# Designing a nanobody against a lipocalin-like protein

The target is a lipocalin-like domain-containing protein from Flavobacteriaceae.

Target sequence: MKTIKLINILLVVLFTFSCSSDDHCSDSSLPTTLDLLTSGTWYLESVSYDIITACEKETSIDFMADGSAIIKGTDESLDGCVLLEVVNTTYTLVGSTININLIDDNLLGVITYDASLQTLILTENGGGLITFDKIQG

Starting nanobody, numbered sequentially along the chain: QVQLQESGGGLVQAGGSLRLSCAASGNTSSISRMGWYRQAPGKEREFVAGIRGGSTKYADSVKGRFTISRDNAKNTVYLQMNSLKPEDTAVYYCAAKEGVFHGKYWGQGTQVTVSS

Here is the predicted structure of the unmutated complex.
């Protein structure tokens, strides 16, 4: 009898607090950062401290909801524009802060989305900007 | 493995010029871009200039004063620094990368000191 009442009170509290405090309670009309990341393949567009060629704009990253990511790097070779490597790796996301594990480095920064340009922008520590869009090349 | 060796740093009066060199050695065939960064005391390392193929890029603070160039036969990049200011005082680091999402190889740095 007493345990049933405590269970009912706990269920009401869990439902109300969980809904009010978690990001999955956000308005379904507004995508989360995770929704944007996992919305399909993102292609490299620019790096503020680098020169990105048309071939390198075919470079892509796919983020999966389980925290895995696949980076497909393209560049010029003797045989034209080729896929040089595939990196199977992981990332973490806390709010808008992302950390992508690379082979011998990390990519750490804040993700923002420019809906007018349909671009993801990664702002690194030190102010470097890496931008991605949905257009291959 | 790639090794980077900077040279050409030193003490110079404001308004003067210096030319930095960075020679890359080792397994350099995969290096697609090289550049220069600098770190002033108490500040974060910042981008100065980069070169990839025939294209160059500069931080706003150095545009019109600094020129990066590359000798591909020697795997060497140069930074010509003109109209130097006391604010340019820093350790200058050469960097090289294999690709956009690869880590950087770093040199040991060369001190540039601009006296007023």
């Amino acid at each position: 009898m007493k345990t049933i009442k405590l269970i009912n009170i706990l269920l009401v509290v869990l439902f109300t607090f969980s809904c009010s405090s978690d990001d999955h309670c956000s308005d379904s009309s507004l995508p989360t950062t995770l929704d944007l990341l996992t919305s399909g393949t993102w292609y490299l567009e620019s790096v503020s401290y680098d020169i990105i060629t048309a071939c390198e704009k075919e470079t892509s990253i796919d983020f999966m909801a389980d925290g895995s990511a696949i980076i497909k790097g393209t560049d010029e070779s003797l045989d034209g524009c080729v896929l040089l490597e595939v990196v199977n790796t992981t990332y973490t996301l806390v709010g808008s802060t992302i950390n992508i594990n690379l082979i011998d480095d990390n990519l750490l920064g804040v993700i923002t989305y420019d809906a007018s340009l349909q671009t993801l922008i990664l702002t690194e520590n030190g102010g470097g900007l890496i931008t991605f869009d949905k257009i291959q090349g | 493995q790639v090794q980077l060796q900077e040279s050409g740093g030193g003490l110079v009066q404001a308004g003067g010029s210096l030319r930095l060199s960075c020679a890359a050695s080792g397994n350099t065939s995969s290096i697609s871009r090289m550049g220069w960064y600098r770190q002033a005391p108490g500040k974060e390392r910042e981008f100065v200039a980069g070169i990839r193929g025939g294209s160059t890029k500069y931080a706003d603070s150095v545009k019109g004063r600094f020129t990066i160039s590359r000798d591909n036969a020697k795997n060497t990049v140069y930074l010509q620094m003109n109209s130097l200011k006391p604010e340019d005082t820093a350790v200058y680091y050469c960097a090289a990368k294999e690709g956009v999402f690869h880590g950087k190889y770093w040199g040991q740095g060369t001190q540039v000191t601009v006296s007023s």

All structures and binding effects here are model predictions, and experiments might show otherwise.

## Mutant 1

Problem: In the starting design, our reference, CDR3 residue Gly103 hydrogen-bonds through its backbone to target Asp104. What does G103Y do?

Solution: The change is predicted to be damaging, and the mutant cannot be placed reliably on the target. The loop may need glycine's small size or backbone freedom to approach Asp104.

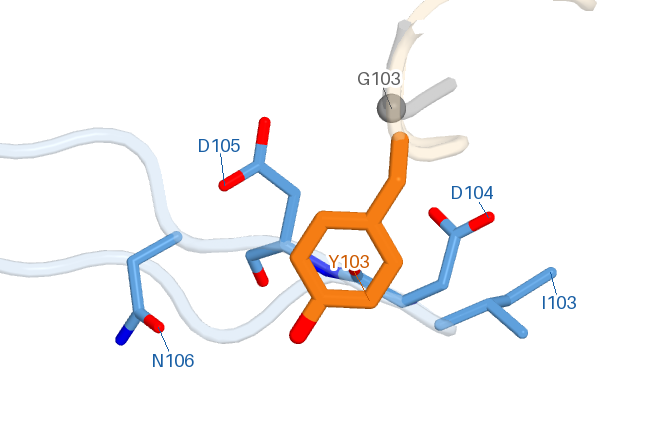
G103Y overlaid on the reference pose near target Ile103, Asp104, Asp105 and Asn106, with the old side chain gray, the new one orange and target residues blue. The close-ups each come from a single predicted structure, whose polar contacts are dashed; the description keeps to bonds found in a majority of the models.

## Mutant 2

Problem: Ser55 in CDR2 rests against target Ile51. How does S55T, which adds a methyl group, compare?

Solution: It is predicted to be tolerated, ranking about level, so the reference stays. Thr55 keeps the contact, and binder Arg33 and Arg52 gain hydrogen bonds to the backbone of target Ile51, without evident benefit.

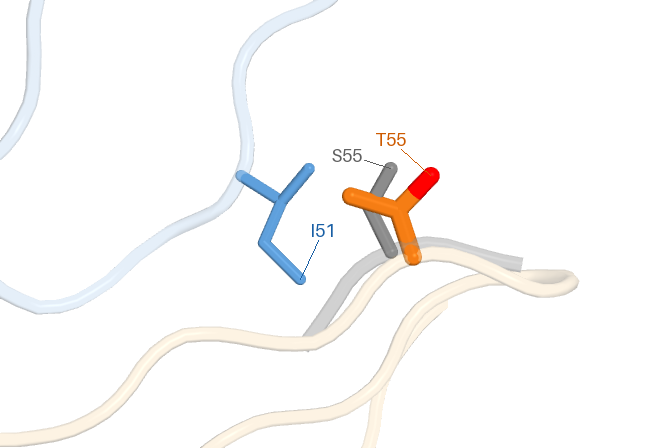
S55T beside target Ile51.

## Mutant 3

Problem: Lys57 in CDR2 hydrogen-bonds to the backbone of target Val47, Ser48 and Asp50 and lies against Ile51. Binder Gly103 bonds to target Asp104. What happens with K57Y plus G103I?

Solution: The mutant ranks lower, and its position on the target is uncertain. Given mutant 1, losing the glycine could be explanation enough, so Tyr57 cannot be judged separately.

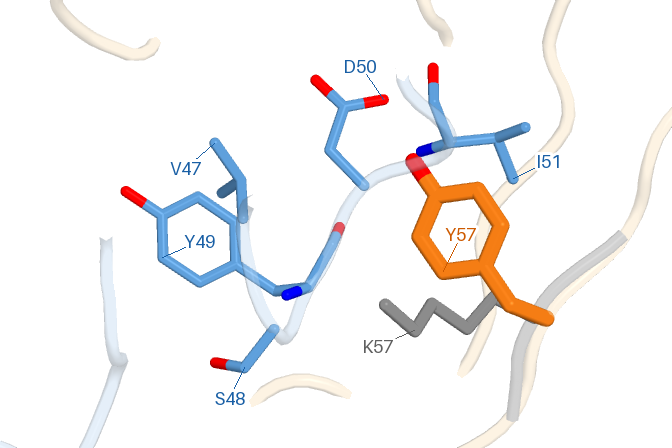
K57Y overlaid on the reference pose near target Val47 through Ile51.

## Mutant 4

Problem: K57H replaces the same hydrogen-bonding lysine, while K104I replaces a CDR3 lysine that only grazes target Tyr49. How does the pair fare?

Solution: It is predicted to be severely damaging, and no dependable binding mode emerges. Giving up two positive charges against an acidic target may be costly, but neither change is tested alone.

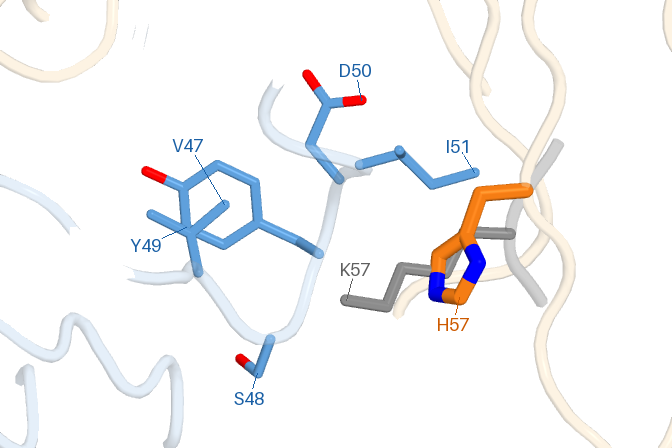
K57H with target Val47 through Ile51.

## Mutant 5

Problem: Arg33 in CDR1 lies against target Asp50 and forms salt bridges with it and Glu56. Binder Ser55 touches target Ile51. What follows from R33Y with S55E?

Solution: This mutant ranks far lower and lacks a trustworthy docked structure. Tyrosine cannot form the salt bridges, and glutamate adds negative charge near an acidic surface. Either or both could be responsible.

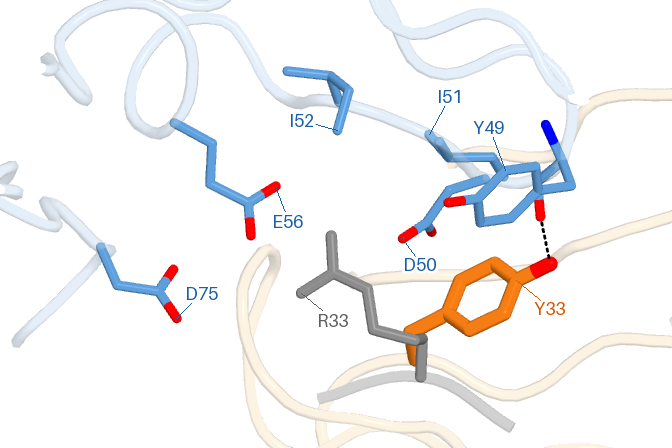
R33Y with target Tyr49, Asp50, Ile51, Ile52, Glu56 and Asp75.

## Mutant 6

Problem: Threonine is much smaller than tyrosine. What does G103T do at the binder position whose backbone bonds to target Asp104?

Solution: The prediction is that it is damaging, again with no reliable placement. Even a modest, branched side chain seems to crowd the site or restrict the loop.

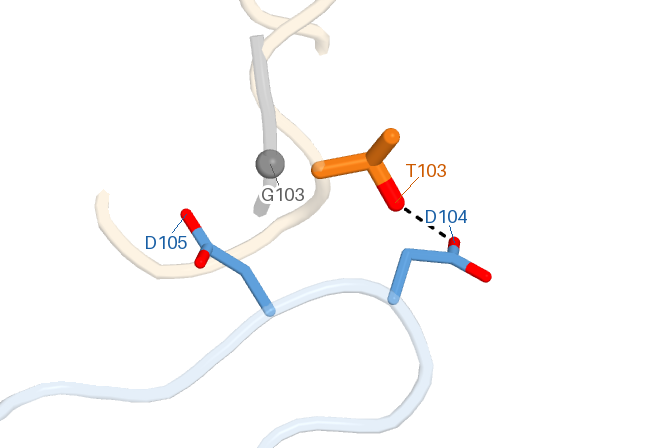
G103T near target Asp104 and Asp105.

## Mutant 7

Problem: Val100 in CDR3 nestles against target Leu44 and Ile52, and binder Gly103 bonds to target Asp104. How does V100I combined with G103T rank?

Solution: It ranks lower than the reference, and the complex remains uncertain. G103T alone does likewise, so the larger side chain at 100 offers no rescue, though its own effect is unknown.

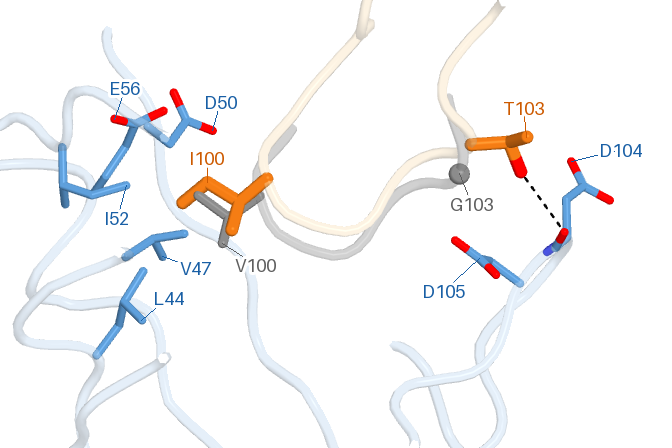
V100I and G103T with target Leu44, Val47, Asp50, Ile52, Glu56, Asp104 and Asp105.

## Mutant 8

Problem: Binder Lys57 touches target Ile51 and donates hydrogen bonds to the backbone of Val47, Ser48 and Asp50. What is the effect of K57L, whose side chain is nonpolar?

Solution: K57L is predicted to be advantageous, and this mutant becomes the reference. Leu57 gives up the hydrogen bonds and settles against target Tyr49, Asp50 and Ile51. Covering this partly hydrophobic loop probably pays better than bonding to it with a charged group that must shed water. The tyrosine and histidine tried here came with other changes, so they do not test this idea.

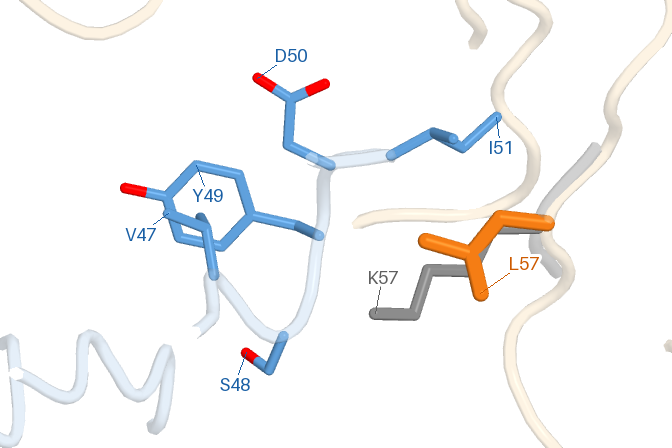
K57L with target Val47 through Ile51.

## Mutant 9

Problem: In the new reference, CDR3 residue His102 hydrogen-bonds to target Glu85 and leans on target Ile103. What does H102T do?

Solution: The mutant ranks higher and takes over as the reference, although Thr102 only brushes target Glu85. Elsewhere, binder Glu44 meets target Asn125, binder Arg52 bonds to the backbone of target Ile51, and binder Lys104 forms a salt bridge with target Asp105. Binder Arg33 and Phe101 lose packing against target Asp50 and Phe132, respectively. The gain may come from the interface resettling, since the local contacts do not explain it.

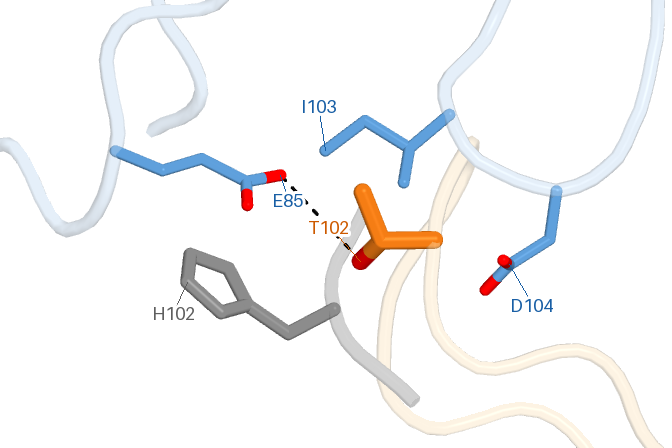
H102T near target Glu85, Ile103 and Asp104.

## Mutant 10

Problem: Thr28 in CDR1 has no lasting contact with the target, and Gly50 in CDR2 just reaches target Ile51. How do T28I and G50V fare together?

Solution: The pair is predicted to be advantageous, and both changes enter the reference. Val50 now sits against target Ile51, while Ile28 still makes no consistent contact. Filling space beside a hydrophobic side chain is the likelier explanation, but neither change is isolated.

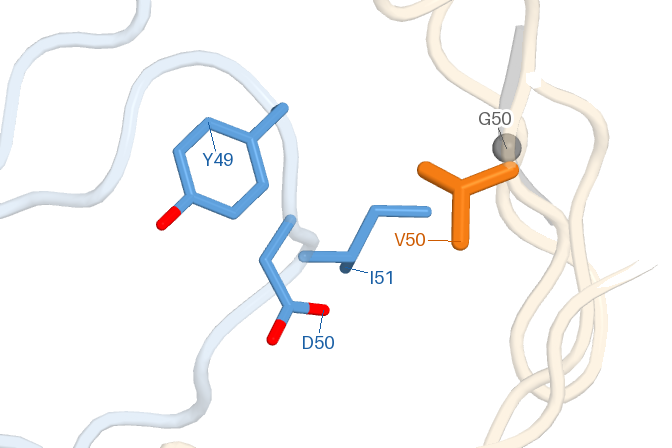
G50V with target Tyr49, Asp50 and Ile51.

## Mutant 11

Problem: Binder Thr102 now rests on target Glu85. What comes of offering that acid a positive charge with T102K?

Solution: The change is predicted to be tolerated, with a similar ranking, and Thr102 stays. Lys102 forms the salt bridge, while binder Val100 loses contact with target Glu56. As with histidine's hydrogen bond, a polar link to Glu85 seems to bring little net reward, perhaps because water competes for it.

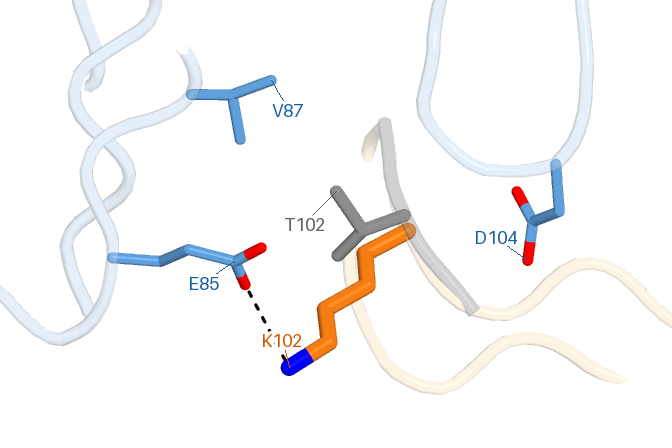
T102K near target Glu85, Val87 and Asp104.

## Mutant 12

Problem: Arg52 in CDR2 forms salt bridges with target Glu56 and Asp75, lies along target Ile51 and bonds to its backbone. What does R52T do?

Solution: R52T ranks far lower. Thr52 keeps only the packing with target Ile51, and renewed contact between binder Arg33 and target Asp50 does not compensate. A short, neutral side chain cannot span two acids and a backbone carbonyl, which probably explains the large drop.

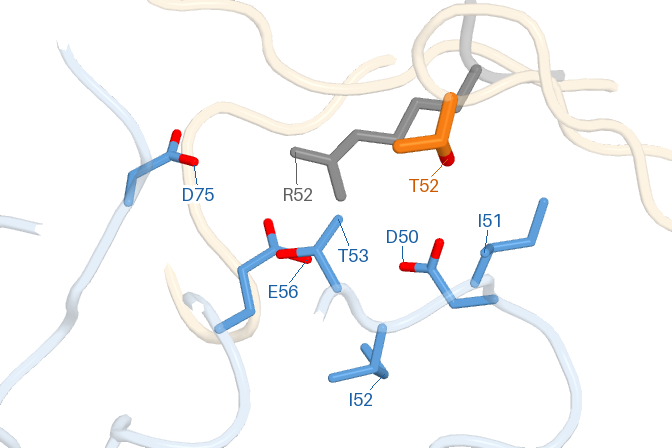
R52T with target Asp50 through Thr53, Glu56 and Asp75.

## Mutant 13

Problem: Lys97 in CDR3 forms a salt bridge with target Asp50. How does K97Y compare?

Solution: It is predicted to be damaging. Tyr97 finds no persistent partner, and binder Lys104 loses its backbone hydrogen bond to target Asp104. Unlike K57L, this change removes a salt bridge and supplies no packing in exchange, a likely reason for the difference.

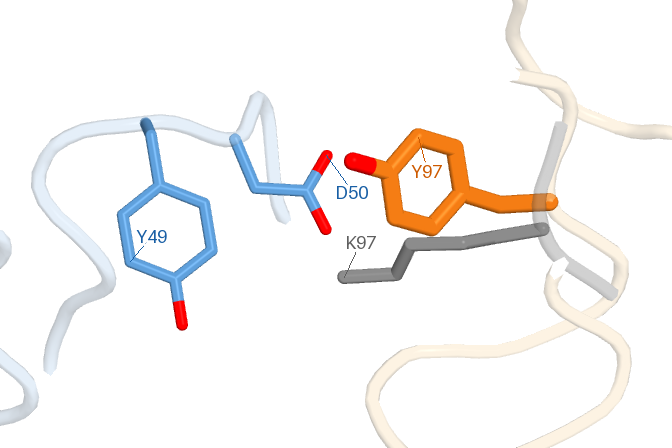
K97Y near target Tyr49 and Asp50.

## Mutant 14

Problem: Binder Gly103 still makes its backbone hydrogen bond to target Asp104. What is the effect of G103D?

Solution: The mutant ranks lower. Asp103 presses against target Asp104, bringing its negative charge close to both that residue and Asp105. Binder Glu44 and Thr102 lose contact with target Asn125 and Glu85, respectively, and binder Lys104 loses its backbone bond. Repulsion probably adds to the cost of replacing glycine, which neutral side chains also incur.

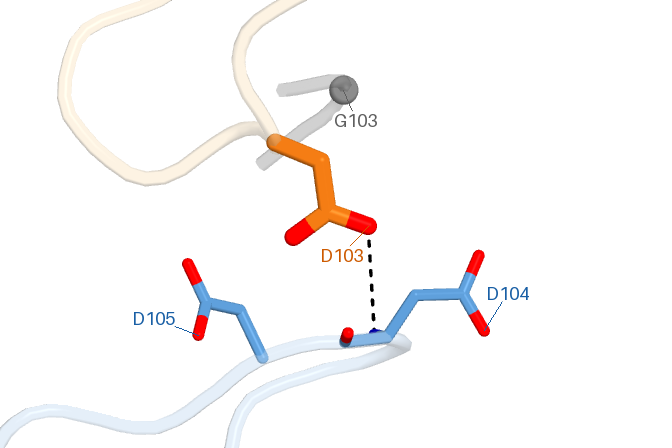
G103D near target Asp104 and Asp105.

## Mutant 15

Problem: The binder's Ile51, in CDR2, lightly touches the target's Ile51, and binder Gly103 bonds to target Asp104. What happens with I51L plus G103S?

Solution: The combination is predicted to be strongly damaging. Leu51 remains a marginal contact, and Ser103 only skims target Asp104 and Asp105, without the hydrogen bond. Binder Arg52 gains a salt bridge to target Glu76 but loses its bond to the target Ile51 backbone. At target Asp50, binder Arg33 gains packing while binder Lys97 loses its salt bridge, and binder Val100 leaves target Glu56. The interface appears to shift, though the two changes cannot be separated.

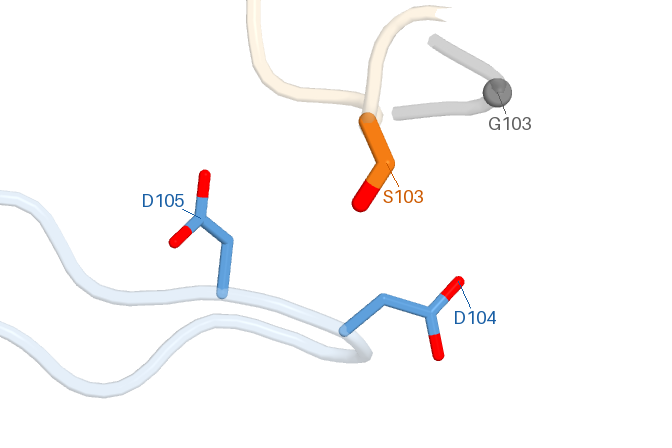
G103S near target Asp104 and Asp105, with the reference binder overlaid on the mutant's pose.

## Mutant 16

Problem: The reference has changed since mutant 1, but binder Gly103 keeps its bond to target Asp104. How does G103Y fare in this setting?

Solution: Once more it ranks lower. Tyr103 makes only glancing contact with target Ile103 and Asp104. Binder Glu44 parts from target Asn125 and Gly126, and binder Lys104 loses its salt bridge to target Asp105. The ring seems to disturb neighboring contacts while adding little.

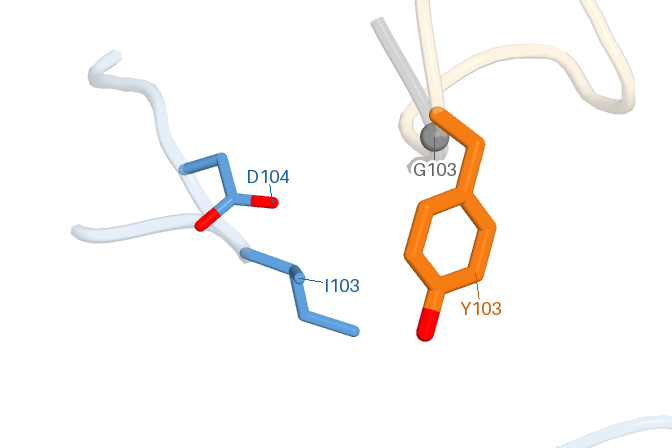
G103Y near target Ile103 and Asp104.

## What this target wants

The best design is mutant 10, carrying T28I, G50V, K57L and H102T. It ranks far higher than the start, and its interface is predicted with confidence.

Final sequence: QVQLQESGGGLVQAGGSLRLSCAASGNISSISRMGWYRQAPGKEREFVAVIRGGSTLYADSVKGRFTISRDNAKNTVYLQMNSLKPEDTAVYYCAAKEGVFTGKYWGQGTQVTVSS

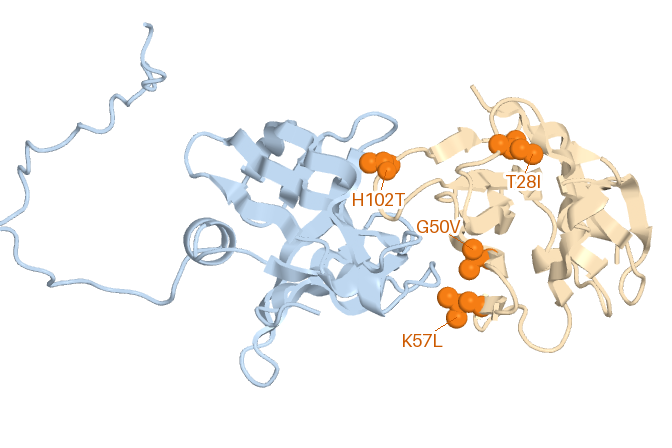
The final complex, with the target pale blue, the binder pale orange and side chains that differ from the start as orange spheres.

The predictions favor positive charges that meet the target's acids. Binder Arg52 pairs with target Glu56 and Asp75, and binder Lys97 with target Asp50; replacing either alone is predicted to be damaging. Binder Arg33, bridging target Asp50 and Glu56, and binder Lys104, reaching target Asp105, fit this pattern but are changed only in pairs.

They also favor nonpolar cover for the target loop from Tyr49 to Ile51, supplied by binder Phe47, Val50 and Leu57, with the clearest evidence for leucine. In CDR3, Val100 lies against target Leu44, Ile52 and Glu56, and Phe101 against target Thr59, Leu102, Leu107, Ile130 and Phe132. Hydrophobic side chains appear suited to both positions, though neither is varied alone.

Binder position 55 accepts serine or threonine, and 102 threonine or lysine. Position 103 is best left as glycine, since every mutant replacing it ranks lower. The predictions argue against adding a side chain there, placing negative charge beside target Asp104 and Asp105, or giving up the salt bridges from binder positions 52 and 97.